Sequence Variants of a Nanobody Against the Cysteine Protease Prp

The target is the ribosomal-processing cysteine protease Prp from Anaerotignum, possibly a single domain of it. Residues in both chains are numbered sequentially from the first one shown.

Target sequence: MTEITYTMENGRYTLEAKGHAGYDKHGNDIICAAISALLQMGWAGMERECYAKGEQKQEEGYFWFDCVVSDENRKEADTLMKAVIEGLKLIEEGAPEYLKVQQKGGGGNQN

Starting nanobody, the first parent sequence: DVQLVESGGGLVQAGGSLRVSCAASGRTSSAIFMGWFRQAPGKEREFVAAILTGEDFRYYADSVKGRFTISRDSAKNTVYLQMNSLKPEDTAVYYCAALELTEEEEKPRRQPLSYWGQGTQVTVSS

Here is the predicted structure of the unmutated complex.
Amino acid sequence: MTEITYTMENGRYTLEAKGHAGYDKHGNDIICAAISALLQMGWAGMERECYAKGEQKQEEGYFWFDCVVSDENRKEADTLMKAVIEGLKLIEEGAPEYLKVQQKGGGGNQN
Amino acid sequence: DVQLVESGGGLVQAGGSLRVSCAASGRTSSAIFMGWFRQAPGKEREFVAAILTGEDFRYYADSVKGRFTISRDSAKNTVYLQMNSLKPEDTAVYYCAALELTEEEEKPRRQPLSYWGQGTQVTVSS
């Protein structure tokens, strides 16, 4: 199971994906490939299109970034982050035993 | 139903190039992901390359970056893998795969369906 936690608040965007495992059974390695592609697209878009400044780490079973964008790029970064999260949630909906997506740290800030 | 048929495999010398194709028959694309996996003798199947269909985002395994290029012809529902600078370690059966979400009448939400081709052999000799 892959567990993804994310935050998006005041022009700062964080995402952490942990766990891999067991997803090569019955062809569910394709589900993990799709998750990885969405995560990579998310970071590539933050860096290249939104000019985010921050850090990114990637290793087997682990993906993480923490970045900030200027006020000028905030709408684009919000849209990109939401699109990545919605894509991940579509996979979670169809494959809940392989993926869990949670927003952290911002629970009290939802309007 | 979707059926995937690979073609274009064969024998090639190291440093050479080969293009493999994957044609999907059946329904037009509700696939969210199409791509390639490979399995060498005695090894686990590993990811090679894929396209997220809605965004045309291409994603590659590190071992093939810069050498392989994935592309898609959505009108023909076909995915291609151009393999350049081939190495003996690229020898494997290459499988096409697709992931789609479809509605099941008896289910309250979309269900993921994965489809796999029969595979095409690529052999790279020194």

The structures and the binding effects described here are all computed, not measured, and may be wrong.

1. The first variant carries p.Leu52Gln in CDR2. The mutation is expected to reduce affinity strongly, and the parent sequence is kept. In the parent, Leu52 lies against target Ala37, Leu38 and Met41, a nonpolar patch. The variant has no reliably modelled position on the target, so the contacts of Gln52 cannot be described. A likely reason for the loss is polarity: glutamine brings an amide to a surface that offers this position only hydrophobic neighbours.

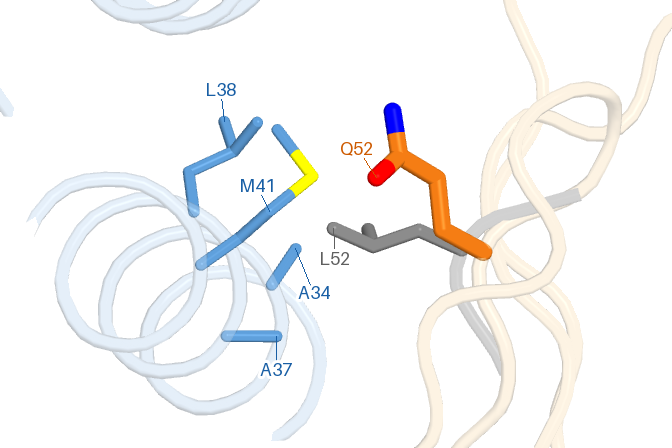
Close-up of p.Leu52Gln laid onto the parent's pose, with the old side chain in gray, the new one in orange, and target residues Ala34, Ala37, Leu38 and Met41 in blue. The close-ups each come from a single predicted structure, whose polar contacts are dashed; the text goes by what most predictions agree on, which may be fewer bonds.

2. The next variant combines p.Phe57Met and p.Tyr59Phe in CDR2 with p.Leu99Lys in CDR3. Together they are expected to hurt binding badly, and the parent sequence stands. Before the change, Phe57 contacts target Ala37, Gln40 and Met41; Tyr59 contacts target Ser36, Ala37 and Gln40; and Leu99 rests on target Ile30. The model does not settle on a dependable pose for the variant. Placing a charged lysine where leucine meets an isoleucine may contribute, but the three mutations are not separated here, so none can be blamed alone.

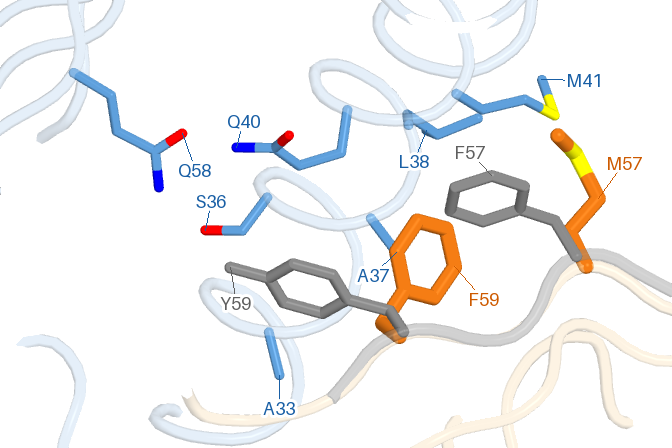
Close-up of p.Phe57Met and p.Tyr59Phe laid onto the parent's pose, with target residues including Ser36, Ala37, Gln40 and Met41.

3. This variant has a single mutation in CDR3, p.Leu99Gln. Predicted binding is greatly reduced, and the parent sequence remains in place. Leu99 sits on target Ile30 in the parent, one hydrophobic side chain against another. With Gln99 the predicted complex is too uncertain to read contacts from. Glutamine is close to leucine in size but polar, so the loss of a hydrophobic partner for Ile30 is a reasonable inference.

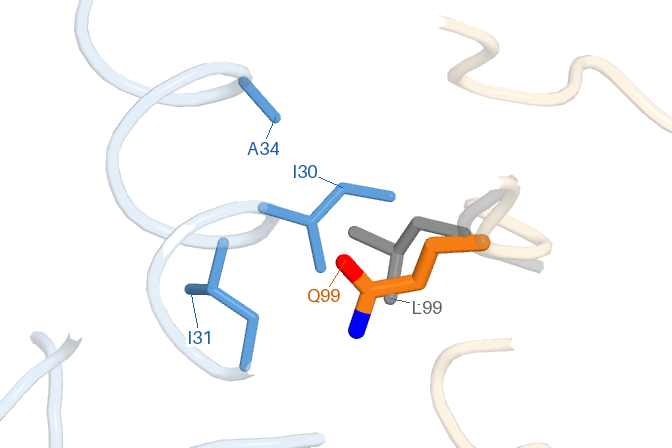
Close-up of p.Leu99Gln laid onto the parent's pose, with target residues Ile30, Ile31 and Ala34.

4. Here the mutation is p.Ile32Phe, in CDR1. It is expected to enhance affinity, and the variant becomes the new parent sequence. Ile32 makes only marginal contact with target Ile91, whereas Phe32 settles firmly against it. The larger aromatic side chain probably helps by covering more of this hydrophobic residue than isoleucine can.

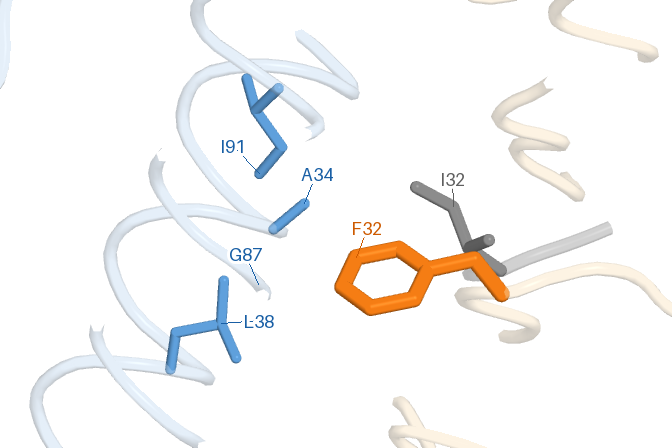
Close-up of p.Ile32Phe, with target residues Ala34, Leu38, Gly87 and Ile91.

5. Three mutations come together in this variant: p.Phe57Leu in CDR2, and p.Leu99His and p.Ser114Thr in CDR3. The combination is expected to reduce affinity sharply, so the parent sequence with Phe32 is retained. In that parent, Phe57 touches target Gln40, Met41 and Ala44, Leu99 touches target Ile30 and Ile31, and Ser114 also reaches Ile30. No trustworthy arrangement is predicted for the variant. Histidine is more polar than the leucine it replaces beside two isoleucines, which may matter, but the result belongs to the set of three.

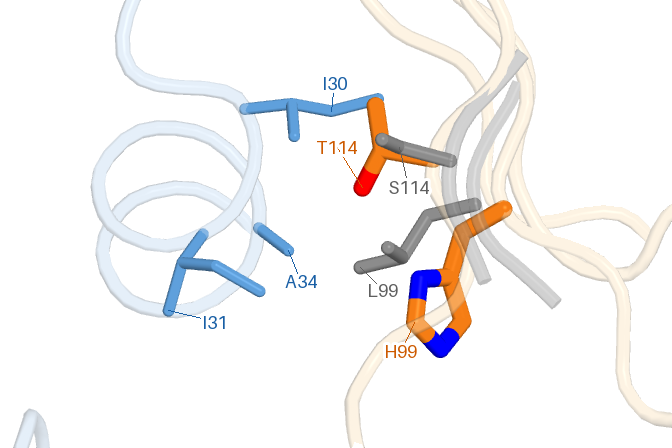
Close-up of p.Leu99His and p.Ser114Thr laid onto the parent's pose, with target residues Ile30, Ile31 and Ala34.

6. The mutation p.Ala31Ile lies in CDR1, next to Phe32. Predicted binding is essentially unchanged, and the parent sequence is not replaced. Neither Ala31 nor Ile31 makes a lasting contact with the target, which fits the flat result. The one difference is at the neighbouring residue, where the binder's Phe32 now also touches target Ala34. That extra contact brings no predicted gain.

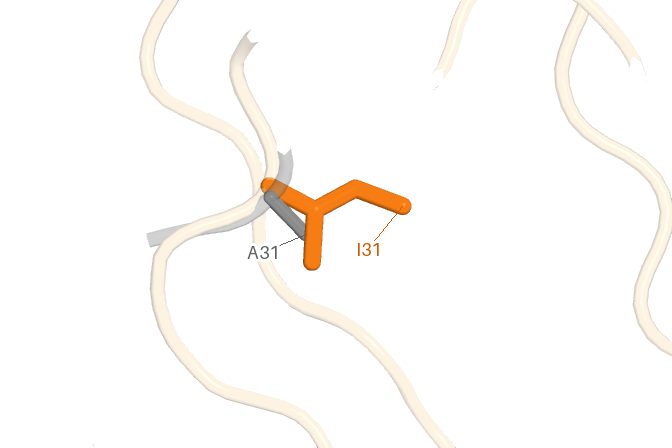
Close-up of p.Ala31Ile, with no target residue close enough to be drawn.

7. This variant joins p.Leu52Met and p.Phe57Tyr in CDR2 to p.Ala98Trp in CDR3. Taken together, the mutations are expected to hurt binding severely, and the parent sequence is unchanged. Leu52 and Phe57 contact the target helix in the parent, Leu52 at Ala37, Leu38 and Met41, and Phe57 at Gln40, Met41 and Ala44. Ala98 only grazes target Ile30. The variant's pose is not modelled with confidence. Tryptophan is far bulkier than alanine and could crowd the interface near Ile30, though the two CDR2 mutations may be equally responsible.

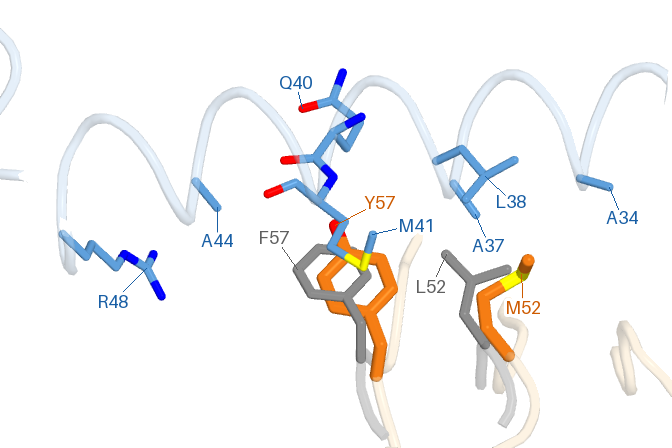
Close-up of p.Leu52Met and p.Phe57Tyr, with target residues including Ala37, Leu38, Gln40, Met41 and Ala44.

8. Position 99 changes alone in the variant p.Leu99Phe. A large loss of predicted binding follows, and the parent sequence carries on. Leu99 rests on target Ile30 and Ile31, and no comparable placement can be trusted for Phe99. Phenylalanine is also hydrophobic, so greasy character by itself does not satisfy this position. Its bulkier, flat ring may simply not fit the space that leucine occupies.

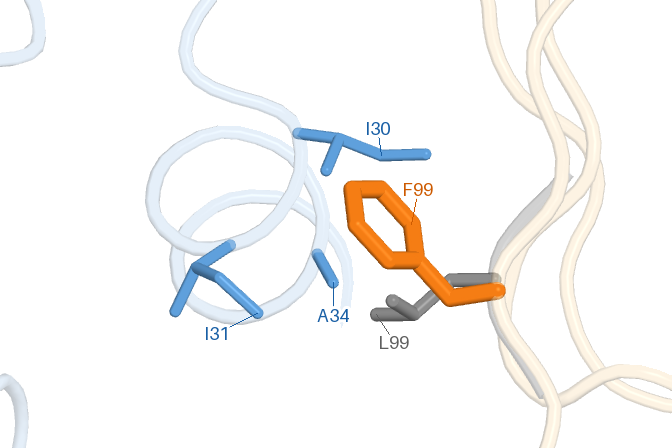
Close-up of p.Leu99Phe laid onto the parent's pose, with target residues Ile30, Ile31 and Ala34.

9. In CDR2, p.Phe57Val is tested by itself. The mutation is expected to reduce affinity by a wide margin, leaving the parent sequence as it was. Phe57 covers target Gln40, Met41 and Ala44, while the variant yields no pose firm enough to show what Val57 does. Valine is much smaller and has no aromatic ring, so it probably cannot cover the same surface.

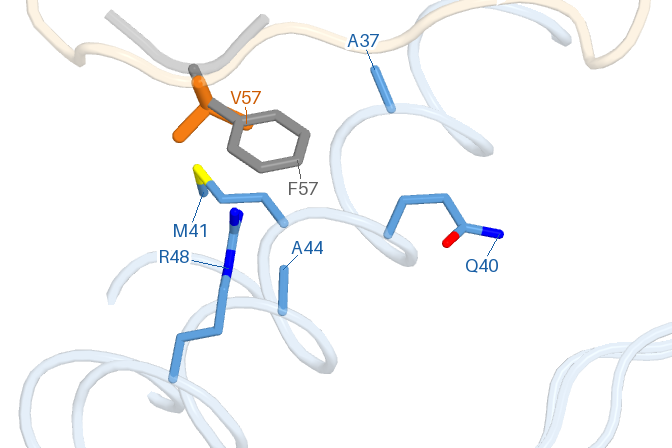
Close-up of p.Phe57Val laid onto the parent's pose, with target residues Ala37, Gln40, Met41, Ala44 and Arg48.

10. The variant p.Phe33Trp enlarges an aromatic side chain in CDR1. Predicted binding is heavily reduced, and the parent sequence keeps Phe33. That residue lies against target Ile30, Ala33 and Ala34. The model offers no secure position for the tryptophan variant. Since two of the three neighbours are small alanines, closely approached by the existing ring, lack of room for a larger one is a plausible explanation.

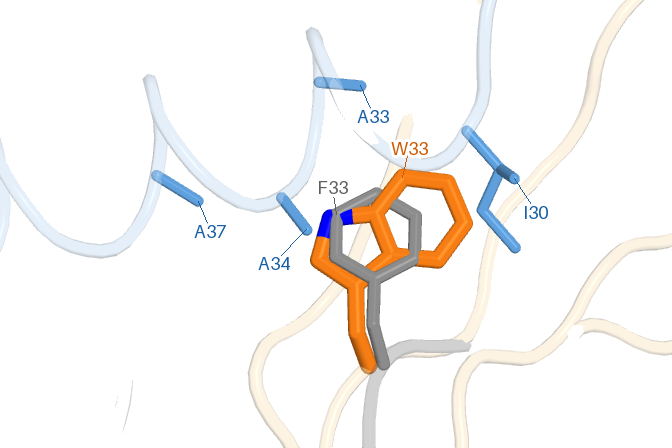
Close-up of p.Phe33Trp, with target residues Ile30, Ala33, Ala34 and Ala37.

11. Three CDR3 mutations are combined here: p.Leu101Ile, p.Pro108Gly and p.Pro112Ala. As a set they are expected to help, and the variant becomes the parent sequence. Ile101 keeps the contact that Leu101 has with target Leu90. Residue 108 has no steady target contact before or after. Pro112 touches target Gly94 and Ala95; Ala112 stays on Gly94 and adds a hydrogen bond between the two backbones. Elsewhere, Phe32 gains target Gly87 and Leu90, Arg110 gains Leu90, and Ser114 loses Ile30. The new backbone bond may contribute, but the gain cannot be assigned to any one mutation.

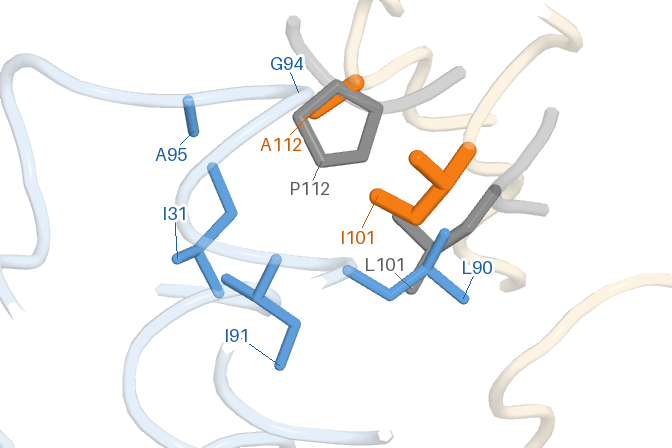
Close-up of p.Leu101Ile and p.Pro112Ala, with target residues Ile31, Leu90, Ile91, Gly94 and Ala95.

12. The variant p.Tyr59Leu removes an aromatic residue from CDR2. It is expected to reduce affinity, though less drastically than many of the earlier changes, and the parent sequence stays. Tyr59 contacts target Ser36, Ala37 and Gln40; Leu59 holds on to the first two but loses Gln40. The binder's Leu52 also loses target Met41, while Ala112 gains Ala95. Leucine has neither the ring nor the hydroxyl of tyrosine, which probably makes it a poorer match for this partly polar patch.

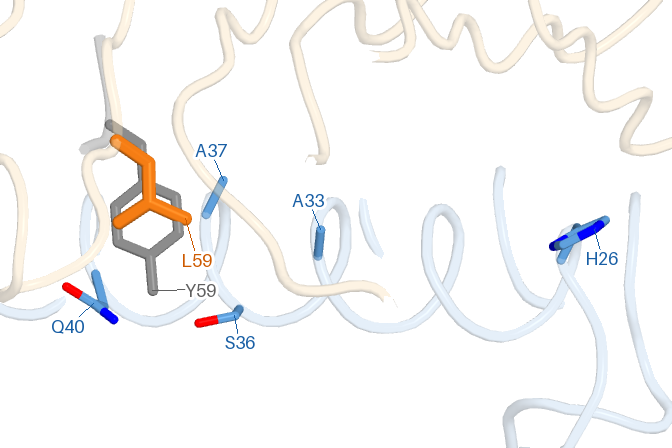
Close-up of p.Tyr59Leu, with target residues His26, Ala33, Ser36, Ala37 and Gln40.

13. With p.Ile101Leu, the variant restores the original CDR3 residue while Gly108 and Ala112 remain. Predicted binding falls steeply, and the parent sequence retains Ile101. Both side chains contact target Leu90, so the direct contact does not explain the drop. The differences lie nearby: Phe32 loses Leu90, and Arg110 loses its salt bridge with target Glu93, keeping only a hydrogen bond from its backbone to that residue. Arg109 now touches Glu93 as well. Losing a pairing of opposite charges is a likely part of the cost. Ile101 therefore matters in this background, although its share of the earlier gain remains unmeasured.

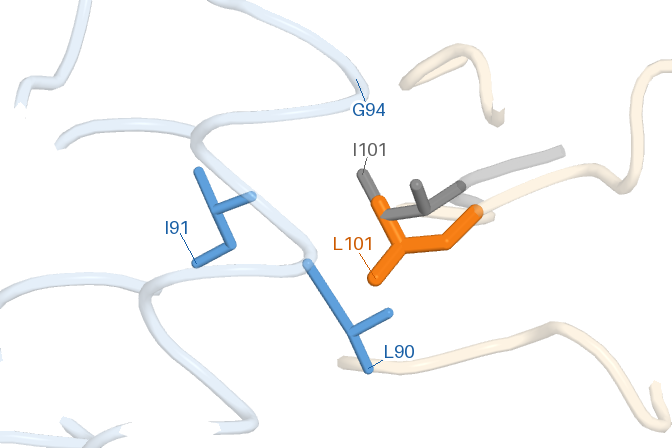
Close-up of p.Ile101Leu, with target residues Leu90, Ile91 and Gly94.

14. Position 33 in CDR1 changes again, this time through p.Phe33Leu. The mutation is expected to enhance affinity, and the variant is taken forward as the parent sequence. Leu33 keeps target Ile30 and Ala34 but gives up Ala33. Around it, Phe32 gains Ala34 and loses Leu90, Ile101 gains target Ile91, and Leu52 loses Met41. Contacts are thus exchanged more than added, and they do not fully account for the improvement. One inference is that the smaller, still hydrophobic leucine relieves crowding against the helix.

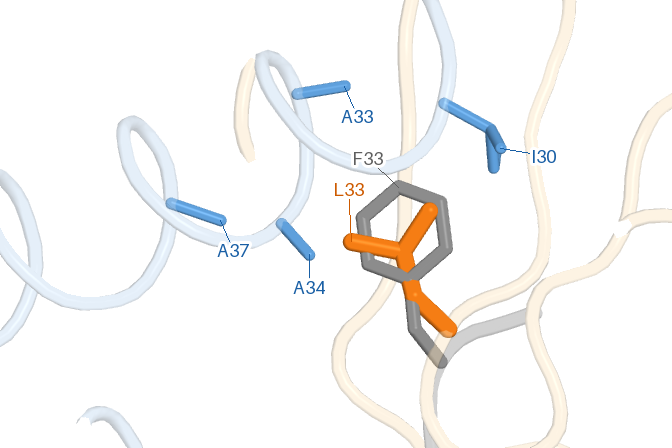
Close-up of p.Phe33Leu, with target residues Ile30, Ala33, Ala34 and Ala37.

15. The variant p.Leu99Val shortens the CDR3 side chain that faces target Ile30 and Ile31. It is expected to hurt binding greatly, and the parent sequence keeps Leu99. No position for Val99 is predicted with any assurance. Valine is hydrophobic but smaller than leucine, so it may fall short of the two isoleucines. Polar, larger and smaller replacements have now each failed alone in the predictions, which suggests that this site depends on both the character and the size of leucine.

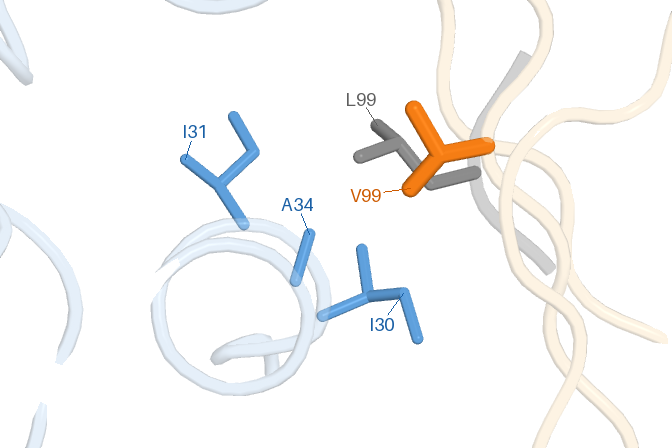
Close-up of p.Leu99Val laid onto the parent's pose, with target residues Ile30, Ile31 and Ala34.

16. Three mutations spread over the loops make up this variant: p.Ser29Asp in CDR1, p.Arg58Thr in CDR2 and p.Ser114Asp in CDR3. Predicted binding is about the same, and the parent sequence is retained. Residues 29 and 58 have no steady target contact in either version. Ser114 makes slight contact with target Gly27 and Ile30, and Asp114 adds an equally slight one with His26. With so little contact at stake, a neutral result is unsurprising, although small opposing effects could be hidden in the combination.

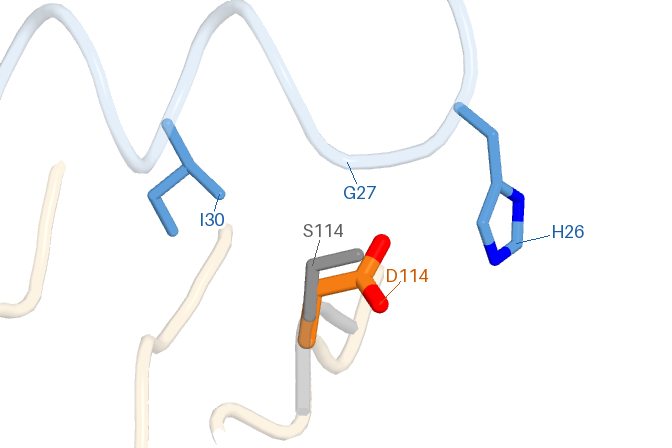
Close-up of p.Ser114Asp, with target residues His26, Gly27 and Ile30.

17. The mutation p.Gln111Lys introduces a positive charge in CDR3. It leaves predicted binding more or less where it was, and the parent sequence is not replaced. Both Gln111 and Lys111 only brush target Gly94. The binder's Trp116 loses its contact with target Asp29, without a visible penalty. The side chain at 111 probably has too little contact with the target for its charge to matter much.

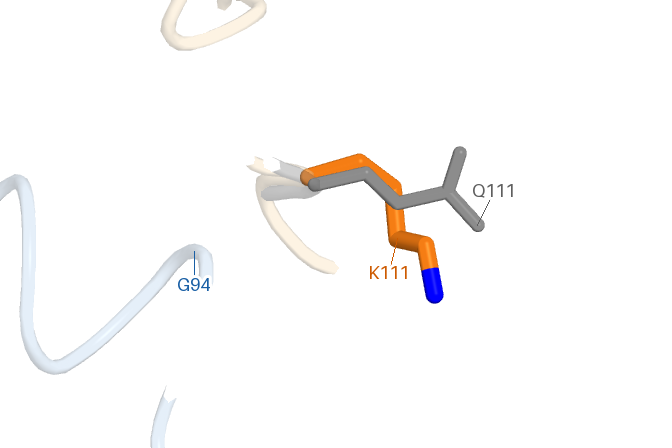
Close-up of p.Gln111Lys, with target residue Gly94.

The best design overall is the parent sequence established by p.Phe33Leu. It also carries p.Ile32Phe, p.Leu101Ile, p.Pro108Gly and p.Pro112Ala, and its predicted binding is far better than that of the starting nanobody.

Final nanobody: DVQLVESGGGLVQAGGSLRVSCAASGRTSSAFLMGWFRQAPGKEREFVAAILTGEDFRYYADSVKGRFTISRDSAKNTVYLQMNSLKPEDTAVYYCAALEITEEEEKGRRQALSYWGQGTQVTVSS

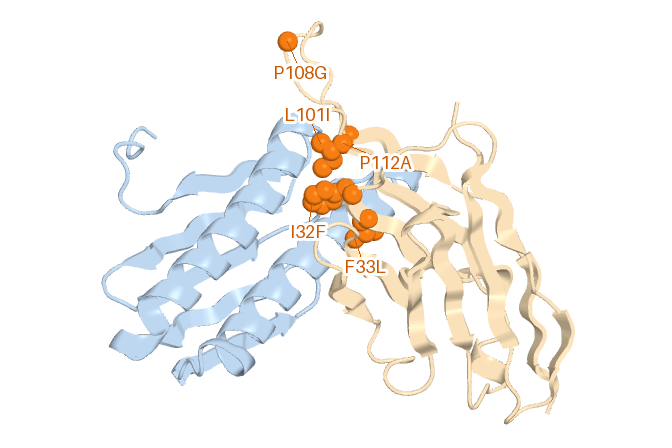
The whole final complex, with the target in pale blue, the nanobody in pale orange, and the side chains that differ from the start as orange spheres.

What this target wants from a binder, as far as the predictions show, is a closely fitted hydrophobic surface with a few polar contacts at its edges. Position 99 carries much of the interface: the predictions favor leucine against target Ile30 and Ile31, and disfavor glutamine, phenylalanine and valine. In CDR2, they favor leucine over polar glutamine at 52, facing target Ala37 and Leu38, and phenylalanine over small valine at 57, facing Gln40 and Met41. Methionine at 52, and methionine, leucine or tyrosine at 57, appear only in poor combinations, so their own effects remain open. Tyrosine is preferred to leucine at 59, beside target Ser36, Ala37 and Gln40.

In CDR1, size needs matching to place. Phenylalanine suits position 32, where it reaches target Ile91, while position 33 favors leucine over phenylalanine and should not receive tryptophan. In CDR3, isoleucine is favored at 101, and Arg110 is best left able to pair with target Glu93. Glycine at 108 and alanine at 112 belong to a helpful set, but their separate value is unknown. Arg45, which forms a salt bridge with target Asp29, is worth keeping on chemical grounds, though no variant tests it.

Positions 31 and 111 tolerate the single changes tried, and 29, 58 and 114 tolerate theirs as a group, so they offer room for adjustment but little predicted gain. The main things to avoid are polar side chains against the hydrophobic helix surface, and hydrophobic replacements chosen without regard to size.